A protein surface that mixes charged side chains with small nonpolar patches poses an awkward chemical problem. A binder must cover the nonpolar atoms, accommodate the charges and replace the hydrogen bonds to water that it displaces. The target here, a Nudix hydrolase domain-containing protein from Candidatus Kaiserbacteria, offered such a surface to a 113-residue nanobody. All structures and binding effects described here were computed, not measured.

Target sequence: MMFYTLGFIFDPTMERIVLMEKQRPVWQRGKLNGVGGKLEKGETGVACMVRETREECGINSEESAWTHIAVMTGGDWRVDVFGHIAKKAQPIVCAREDEGKVDWYEIAAIPENALSNVPWLVHLAKDKLRNKKFHQCEIVYSQ

Starting nanobody: EVQLVESGGGVVQPGGSLRLSCVASRILDDKSIMAWYRQTPGNQRDWLATILGEGDTAYADSVKGRFTVSRDNAKNTVYLQMNSLRPEDTALYYCRDLSYDYWGQGTLVTVSS

Structure prediction before any mutation:
């Protein structure tokens, strides 16, 4: 079982979001996705999210500032999806160029090269962060 | 439906202060996300400040250090304390409930000598 995190970081107006143009893995190359990565041994999902966000974006965050949004599962993989509202839309400092380029994107105009689930995951995360009335979201992929 | 009513606008001299209030028709709690915007004629609404859960705040650079957003959940009210006002702060000021995406009707602030 392979464990990953996926994070969506919103600006204080919740109209912009951090996305990465992926370099790895190959099937994602040139596509936009949220920030995140594979869990290290003994690491919690939220700890992984904090670490990956600092490494990929130069954004420091506390574990308590992340909200769990959803769990996505497939054959032998699991992705925990998280959301975060940054205190300011500061310039991105990408520390891991081999992972891809990170920038702010307008939620109303997410480019067509985003992965097909990104536009609706962004809105799901936004809704959870704004309302917090739903408790769980489980998304099961075949395979 | 959420209704938001802003108040506290008025005329003030440069360097002066005003405190705006926004009363919500719903119960506010520490998870409510509320924001202030302003608008001049012919322009889009400009974001000023957001109050997040657990009391975290965020500010636009143009008002940082001069404006302070706060919340009194017992009164279902969000405040914008505006200090060191300048003529360019003259605008219609709006409260926004980011949780439900509702806007108030606005309160006018005029800064003139």
């Amino acid at each position: 079982m392979m464990f990953y995190t996926l994070g969506f970081i919103f600006d204080p107006t919740m109209e912009r979001i951090v996305l990465m143009e992926k370099q790895r893995p190959v099937w994602q190359r040139g596509k936009l996705n949220g920030v995140g990565g594979k869990l290290e041994k003994g690491e919690t999902g939220v700890a992984c999210m904090v670490r990956e966000t600092r490494e990929e974006c130069g954004i420091n965050s506390e574990e308590s500032a992340w909200t769990h949004i959803a769990v996505m599962t497939g054959g032998d993989w699991r992705v925990d999806v998280f959301g975060h509202i940054a205190k300011k839309a500061q310039p991105i400092v990408c520390a891991r160029e081999d992972e891809g380029k990170v920038d702010w994107y307008e939620i109303a105009a997410i480019p067509e090269n985003a992965l097909s689930n990104v536009p609706w995951l962004v809105h799901l995360a936004k809704d959870k962060l704004r309302n917090k009335k739903f408790h769980q979201c489980e998304i099961v992929y075949s395979q | 439906e959420v209704q938001l009513v802003e108040s506290g606008g008025g005329v003030v001299q440069p360097g002066g202060s005003l405190r705006l209030s926004c009363v919500a028709s719903r119960i506010l709690d520490d998870k409510s996300i509320m924001a202030w915007y302003r608008q001049t004629p012919g322009n889009q609404r400009d974001w000023l400040a957001t109050i997040l859960g657990e009391g975290d705040t965020a500010y636009a650079d143009s008002v940082k250090g001069r404006f302070t957003v706060s919340r009194d959940n017992a009164k279902n009210t969000v405040y914008l304390q505006m200090n060191s006002l300048r003529p360019e702060d003259t605008a219609l000021y709006y409260c926004r409930d980011l949780s439900y995406d509702y806007w108030g009707q606005g309160t006018l602030v005029t800064v003139s000598s």

Residues are numbered sequentially along each chain, not by an antibody scheme. In the starting model, the binder's framework Trp47 lay against target Pro12 and Thr13. Its CDR2 loop met Pro12, Ile85 and Lys87, while CDR3 hydrogen-bonded to Arg130 and formed a salt bridge from Arg96 to target Glu15. Binder Lys31 and Lys64 sat near target Lys132 and Lys88, respectively. Each design introduced one mutation into the parent, the best sequence up to that point.

## Design 1: Tyr59Leu

In this binder, Tyr59Leu was predicted to leave binding essentially unaltered. The CDR2 tyrosine only grazed target Lys87, and leucine did the same, so the aromatic ring probably contributed little. Elsewhere, the backbone of binder Ser99 gained a hydrogen bond to target Arg130, without evident benefit. The parent was retained.

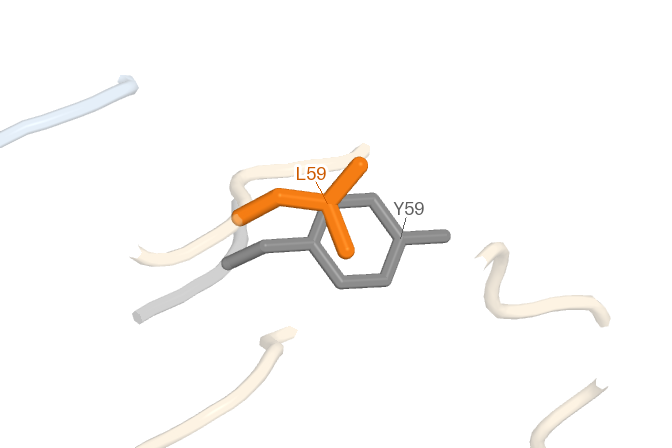
Tyr59Leu, with the old side chain in gray and the new in orange; target residues, blue in the close-ups, are too distant to appear here. In every panel, a dashed line is a polar contact in that particular model; the discussion ignores those that don't recur across predictions.

## Design 2: Lys31Asn

The Lys31Asn variant was expected to bind more strongly than the parent. In CDR1, Lys31 had placed a positive charge near target Lys132, whereas the neutral asparagine merely brushed Arg130. With no substantial new contact, the gain most plausibly came from relieving repulsion. This variant became the parent.

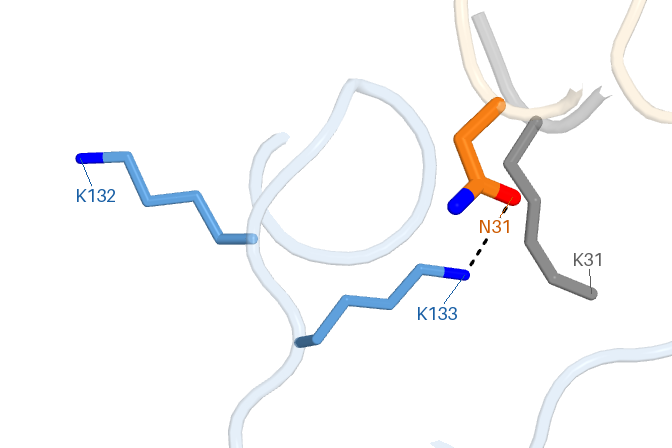
Lys31Asn beside target Lys132 and Lys133.

## Design 3: Ala58Ser

Ala58Ser lowered the predicted affinity. Like alanine, the CDR2 serine rested against target Pro12 and Lys87. It added a hydrogen bond to the Lys87 backbone, and the backbone of binder Thr57 also bonded to Lys87. However, binder Leu52 lost its packing against Ile85, and Asp56 its packing against Lys87. The new polar contacts apparently did not repay those losses, and alanine was kept.

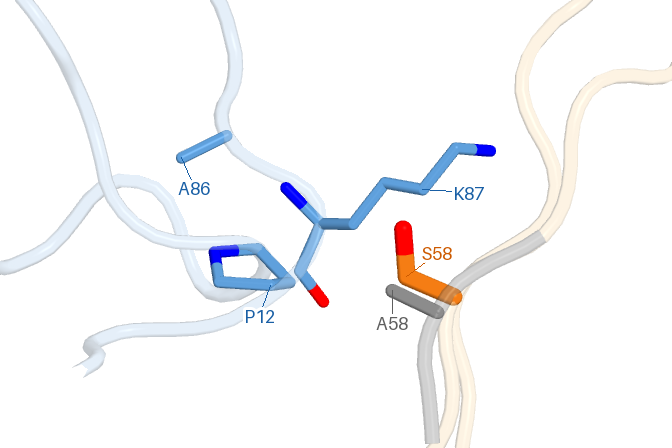
Ala58Ser with target Pro12, Ala86 and Lys87.

## Design 4: Leu98Met

Compared with the parent, the Leu98Met variant ranked lower for predicted binding. Leu98, in CDR3, touched target Thr13 and hydrogen-bonded through its own backbone to Arg130. Methionine preserved both interactions and also reached Met14, so the contacts did not explain the decline. One possibility was the cost of ordering a more flexible side chain. Leucine stayed.

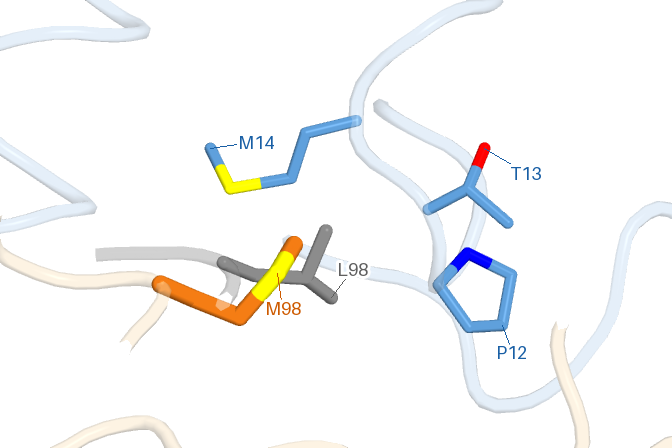
Leu98Met with target Pro12, Thr13 and Met14.

## Design 5: Ser99Thr

In this binder, Ser99Thr reduced the computed binding. Ser99, also in CDR3, engaged target Arg130 both through its own backbone and through a hydroxyl bond to the arginine's backbone. Threonine kept only the former. Its extra methyl group may have prevented the hydroxyl from aligning with its partner, and the mutation was discarded.

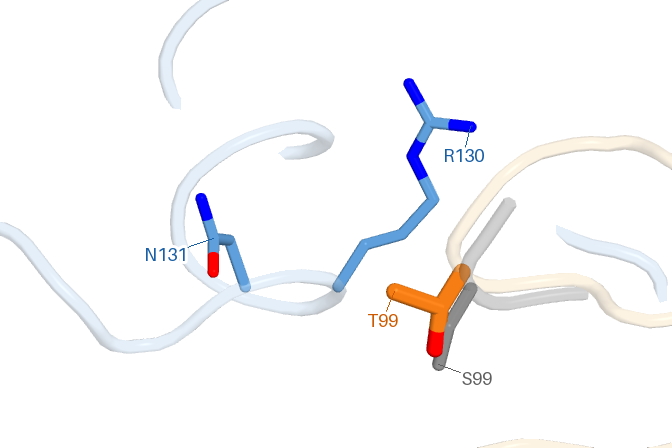
Ser99Thr near target Arg130 and Asn131.

## Design 6: Asp101Ile

The Asp101Ile variant was expected to bind far more weakly than the parent. The CDR3 aspartate made only marginal contact with target Arg130, yet with isoleucine the binder could not be placed reliably. A carboxylate can attract an arginine without close contact, and it might also have supported the loop's shape. Both explanations remained conjectural, and aspartate was retained.

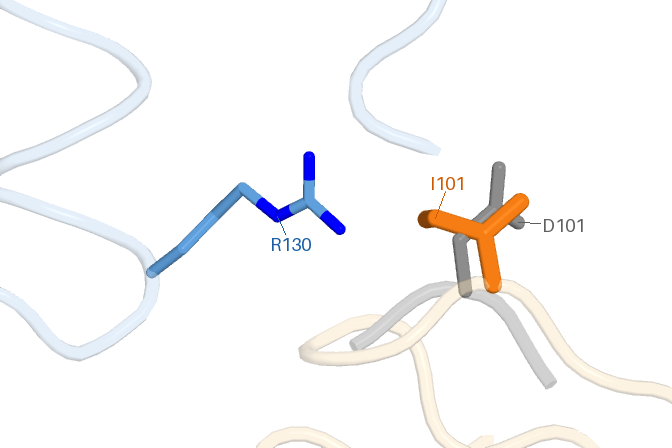
Asp101Ile near target Arg130, with the variant superimposed on the parent's pose.

## Design 7: Thr50Met

Thr50Met sharply lowered the predicted affinity. The hydroxyl of Thr50, in CDR2, hydrogen-bonded to the backbone of target Pro12, whereas the methionine variant yielded no trustworthy complex. Methionine has no hydroxyl to donate that bond, and its length may have crowded the site. The parent stood.

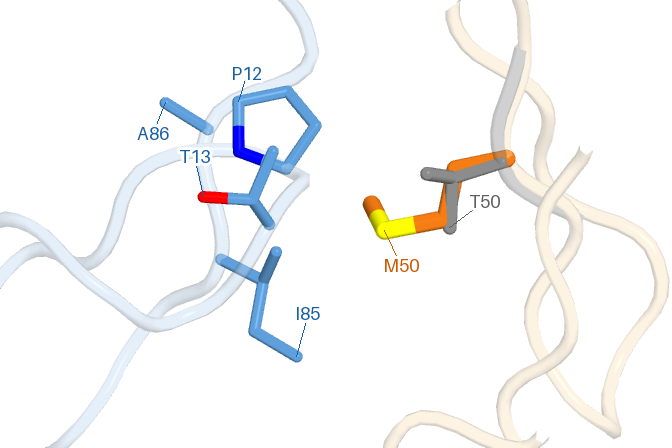
Thr50Met overlaid on the parent's pose, with target Pro12, Thr13, Ile85 and Ala86.

## Design 8: Ser99Asn

Set against the parent, the Ser99Asn variant ranked higher for predicted binding. Asparagine kept the side-chain hydrogen bond to the backbone of target Arg130, although the bond from the binder's own backbone disappeared. Since threonine had done the reverse, the side-chain bond appeared to be the more valuable, and the amide perhaps made it with better geometry than serine. Asn99 was carried forward.

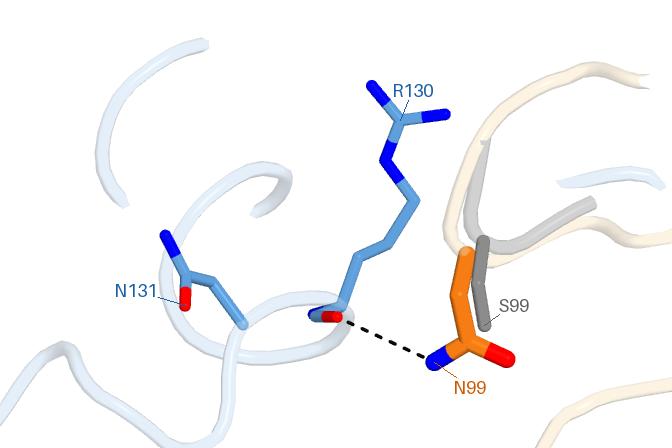
Ser99Asn near target Arg130 and Asn131.

## Design 9: Asn99Asp

In this binder, Asn99Asp was predicted to reduce binding. The side-chain bond to the backbone of target Arg130 was lost, and a bond from the binder's backbone took its place. Aspartate resembles asparagine in shape, but its carboxylate cannot donate a hydrogen bond to a carbonyl, and it formed no salt bridge with the arginine. This position evidently favored a donor over a negative charge, so Asn99 remained.

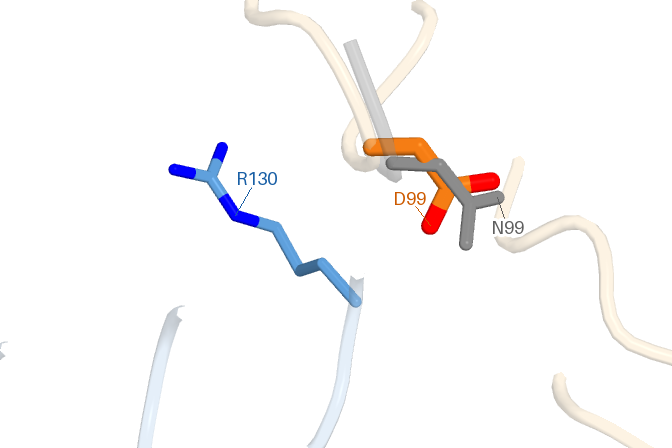
Asn99Asp beside target Arg130.

## Design 10: Leu52Phe

The Leu52Phe variant was expected to show stronger binding than the parent. In CDR2, leucine had lain against target Ile85 alone, while phenylalanine extended to Pro12 and Lys87 as well. The broad ring probably suited a patch formed by proline, isoleucine and the hydrocarbon stem of lysine. Binder Glu54 also gained a salt bridge to Lys87, which may have contributed. This design became the parent.

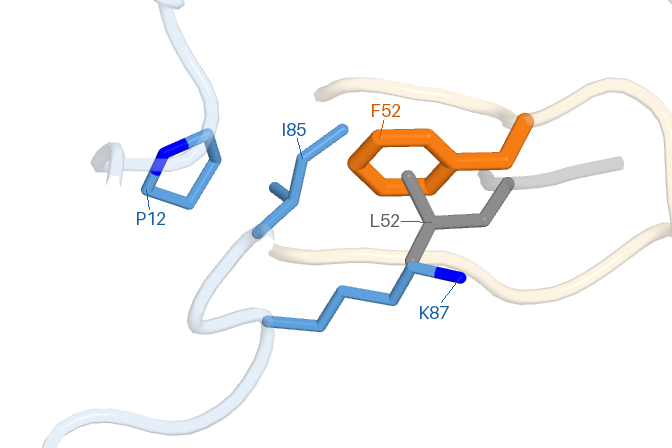
Leu52Phe with target Pro12, Ile85 and Lys87.

## Design 11: Phe52His

Phe52His lowered the computed affinity greatly. Histidine held on to target Ile85 but lost Pro12 and Lys87. Although binder Ile33 gained contact with Ile85, both Glu54 and Asp56 lost their salt bridges to Lys87, and Asp56 no longer lay against it. The smaller, more polar ring seemed unable to cover the patch or hold the neighboring acids in place. Phenylalanine was kept.

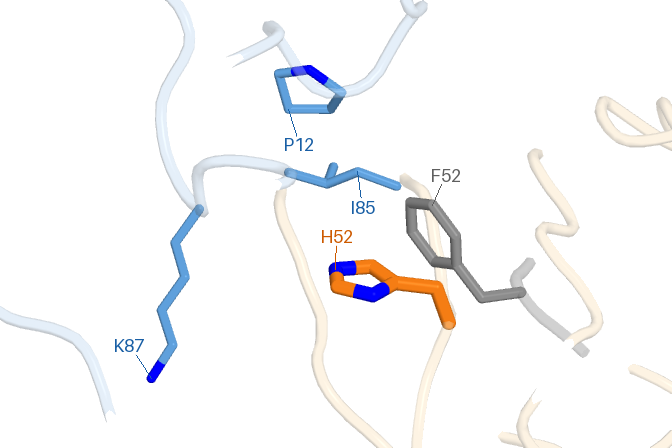
Phe52His with target Pro12, Ile85 and Lys87.

## Design 12: Thr50Gly

Relative to the parent, the Thr50Gly variant ranked far lower for predicted binding. The hydrogen bond to the backbone of target Pro12 vanished, glycine made no persistent contact, and binder Glu54 lost its salt bridge to Lys87. Crowding could not explain this result, which suggested that threonine itself helped to anchor CDR2. The mutation was dropped.

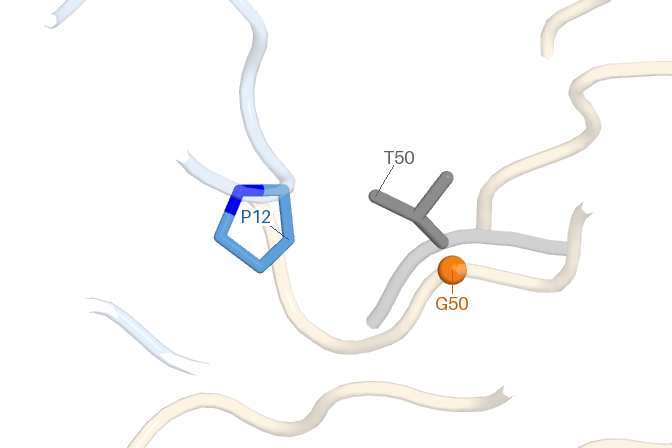
Thr50Gly beside target Pro12.

## Design 13: Leu98Pro

In this binder, Leu98Pro severely reduced the predicted binding. Leucine's backbone had hydrogen-bonded to target Arg130, but no dependable binding arrangement emerged with proline. Because proline lacks an amide hydrogen and restricts backbone rotation, it may have distorted the stretch of CDR3 that met the arginine. The parent was unchanged.

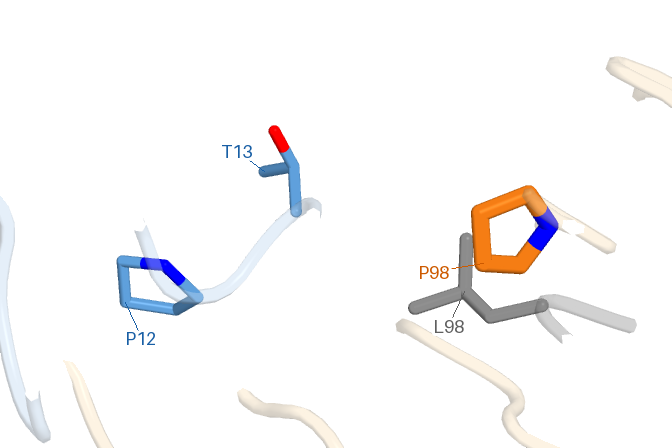
Leu98Pro near target Pro12 and Thr13.

## Design 14: Phe52Asp

The Phe52Asp variant was expected to bind much more weakly than the parent. Phenylalanine had spanned target Pro12, Ile85 and Lys87, whereas aspartate left the binder's position uncertain. Despite the nearby lysine, a short carboxylate was probably ill suited to this largely nonpolar patch, where it would have to shed water. Phe52 remained.

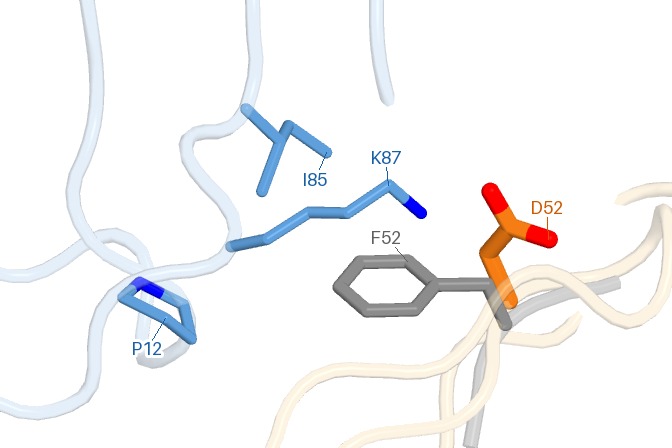
Phe52Asp with target Pro12, Ile85 and Lys87.

## Design 15: Thr50Asn

Thr50Asn caused a large fall in predicted affinity. Threonine had bonded to the backbone of target Pro12, and although asparagine can also donate hydrogen bonds, this variant could not be positioned with confidence. Together with methionine and glycine, it suggested that the site needed threonine's particular shape and hydroxyl placement. Threonine was retained.

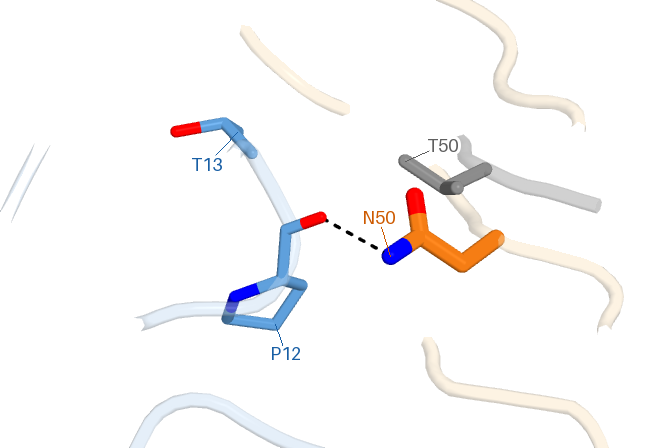
Thr50Asn near target Pro12 and Thr13.

## Design 16: Leu98Asn

Benchmarked against the parent, the Leu98Asn variant ranked lower for predicted binding. Both residues made the backbone hydrogen bond to target Arg130, so the contacts offered no explanation. As methionine had also fallen short, leucine's branched, nonpolar shape may have best supported the loop near target Thr13. Leu98 was kept.

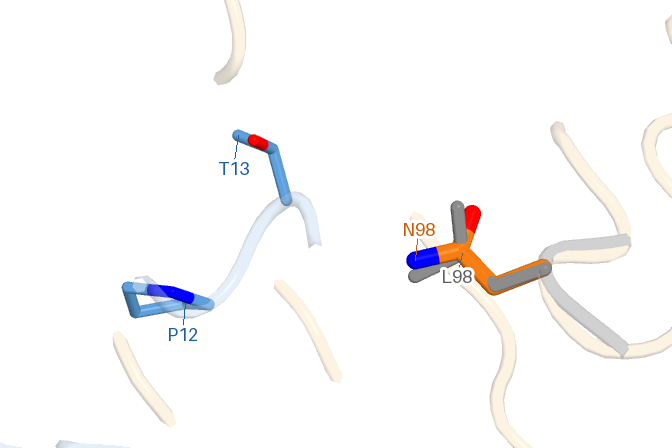
Leu98Asn near target Pro12 and Thr13.

## The resulting binder and its site

The best design overall was Lys31Asn+Leu52Phe+Ser99Asn. Its predicted binding was far better than that of the starting nanobody, although the modelled interface was only moderately confident. In this model, binder Asn31 rested against target Lys132, and Asp101 formed a salt bridge with Arg130.

Final nanobody: EVQLVESGGGVVQPGGSLRLSCVASRILDDNSIMAWYRQTPGNQRDWLATIFGEGDTAYADSVKGRFTVSRDNAKNTVYLQMNSLRPEDTALYYCRDLNYDYWGQGTLVTVSS

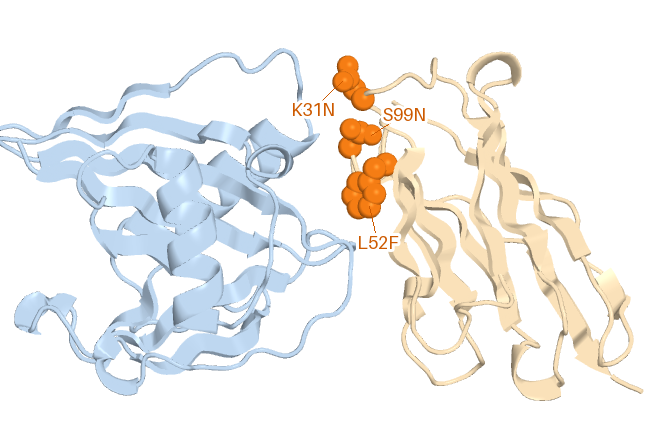
The whole final complex, with the target in pale blue, the binder in pale orange and the side chains that differ from the start as orange spheres.

Around target Pro12, Ile85 and Lys87, the predictions favored a large nonpolar ring at binder position 52, threonine at 50 to bond with the Pro12 backbone, and a small nonpolar alanine at 58. Glu54 and Asp56 paired with Lys87, Trp47 covered Pro12 and Thr13, and Arg96 paired with Glu15, but these binder residues were never varied, so their importance was untested.

Around target Arg130 and Lys132, the predictions favored neutral asparagine at binder position 31, leucine at 98, a well-placed hydrogen-bond donor at 99, preferably asparagine, and aspartate at 101. They argued against a positive charge near Lys132, polar or charged residues at 52, proline at 98, and the loss of either Thr50 or Asp101. Extra contacts were no guarantee of better predicted binding, particularly when they came at the expense of existing packing.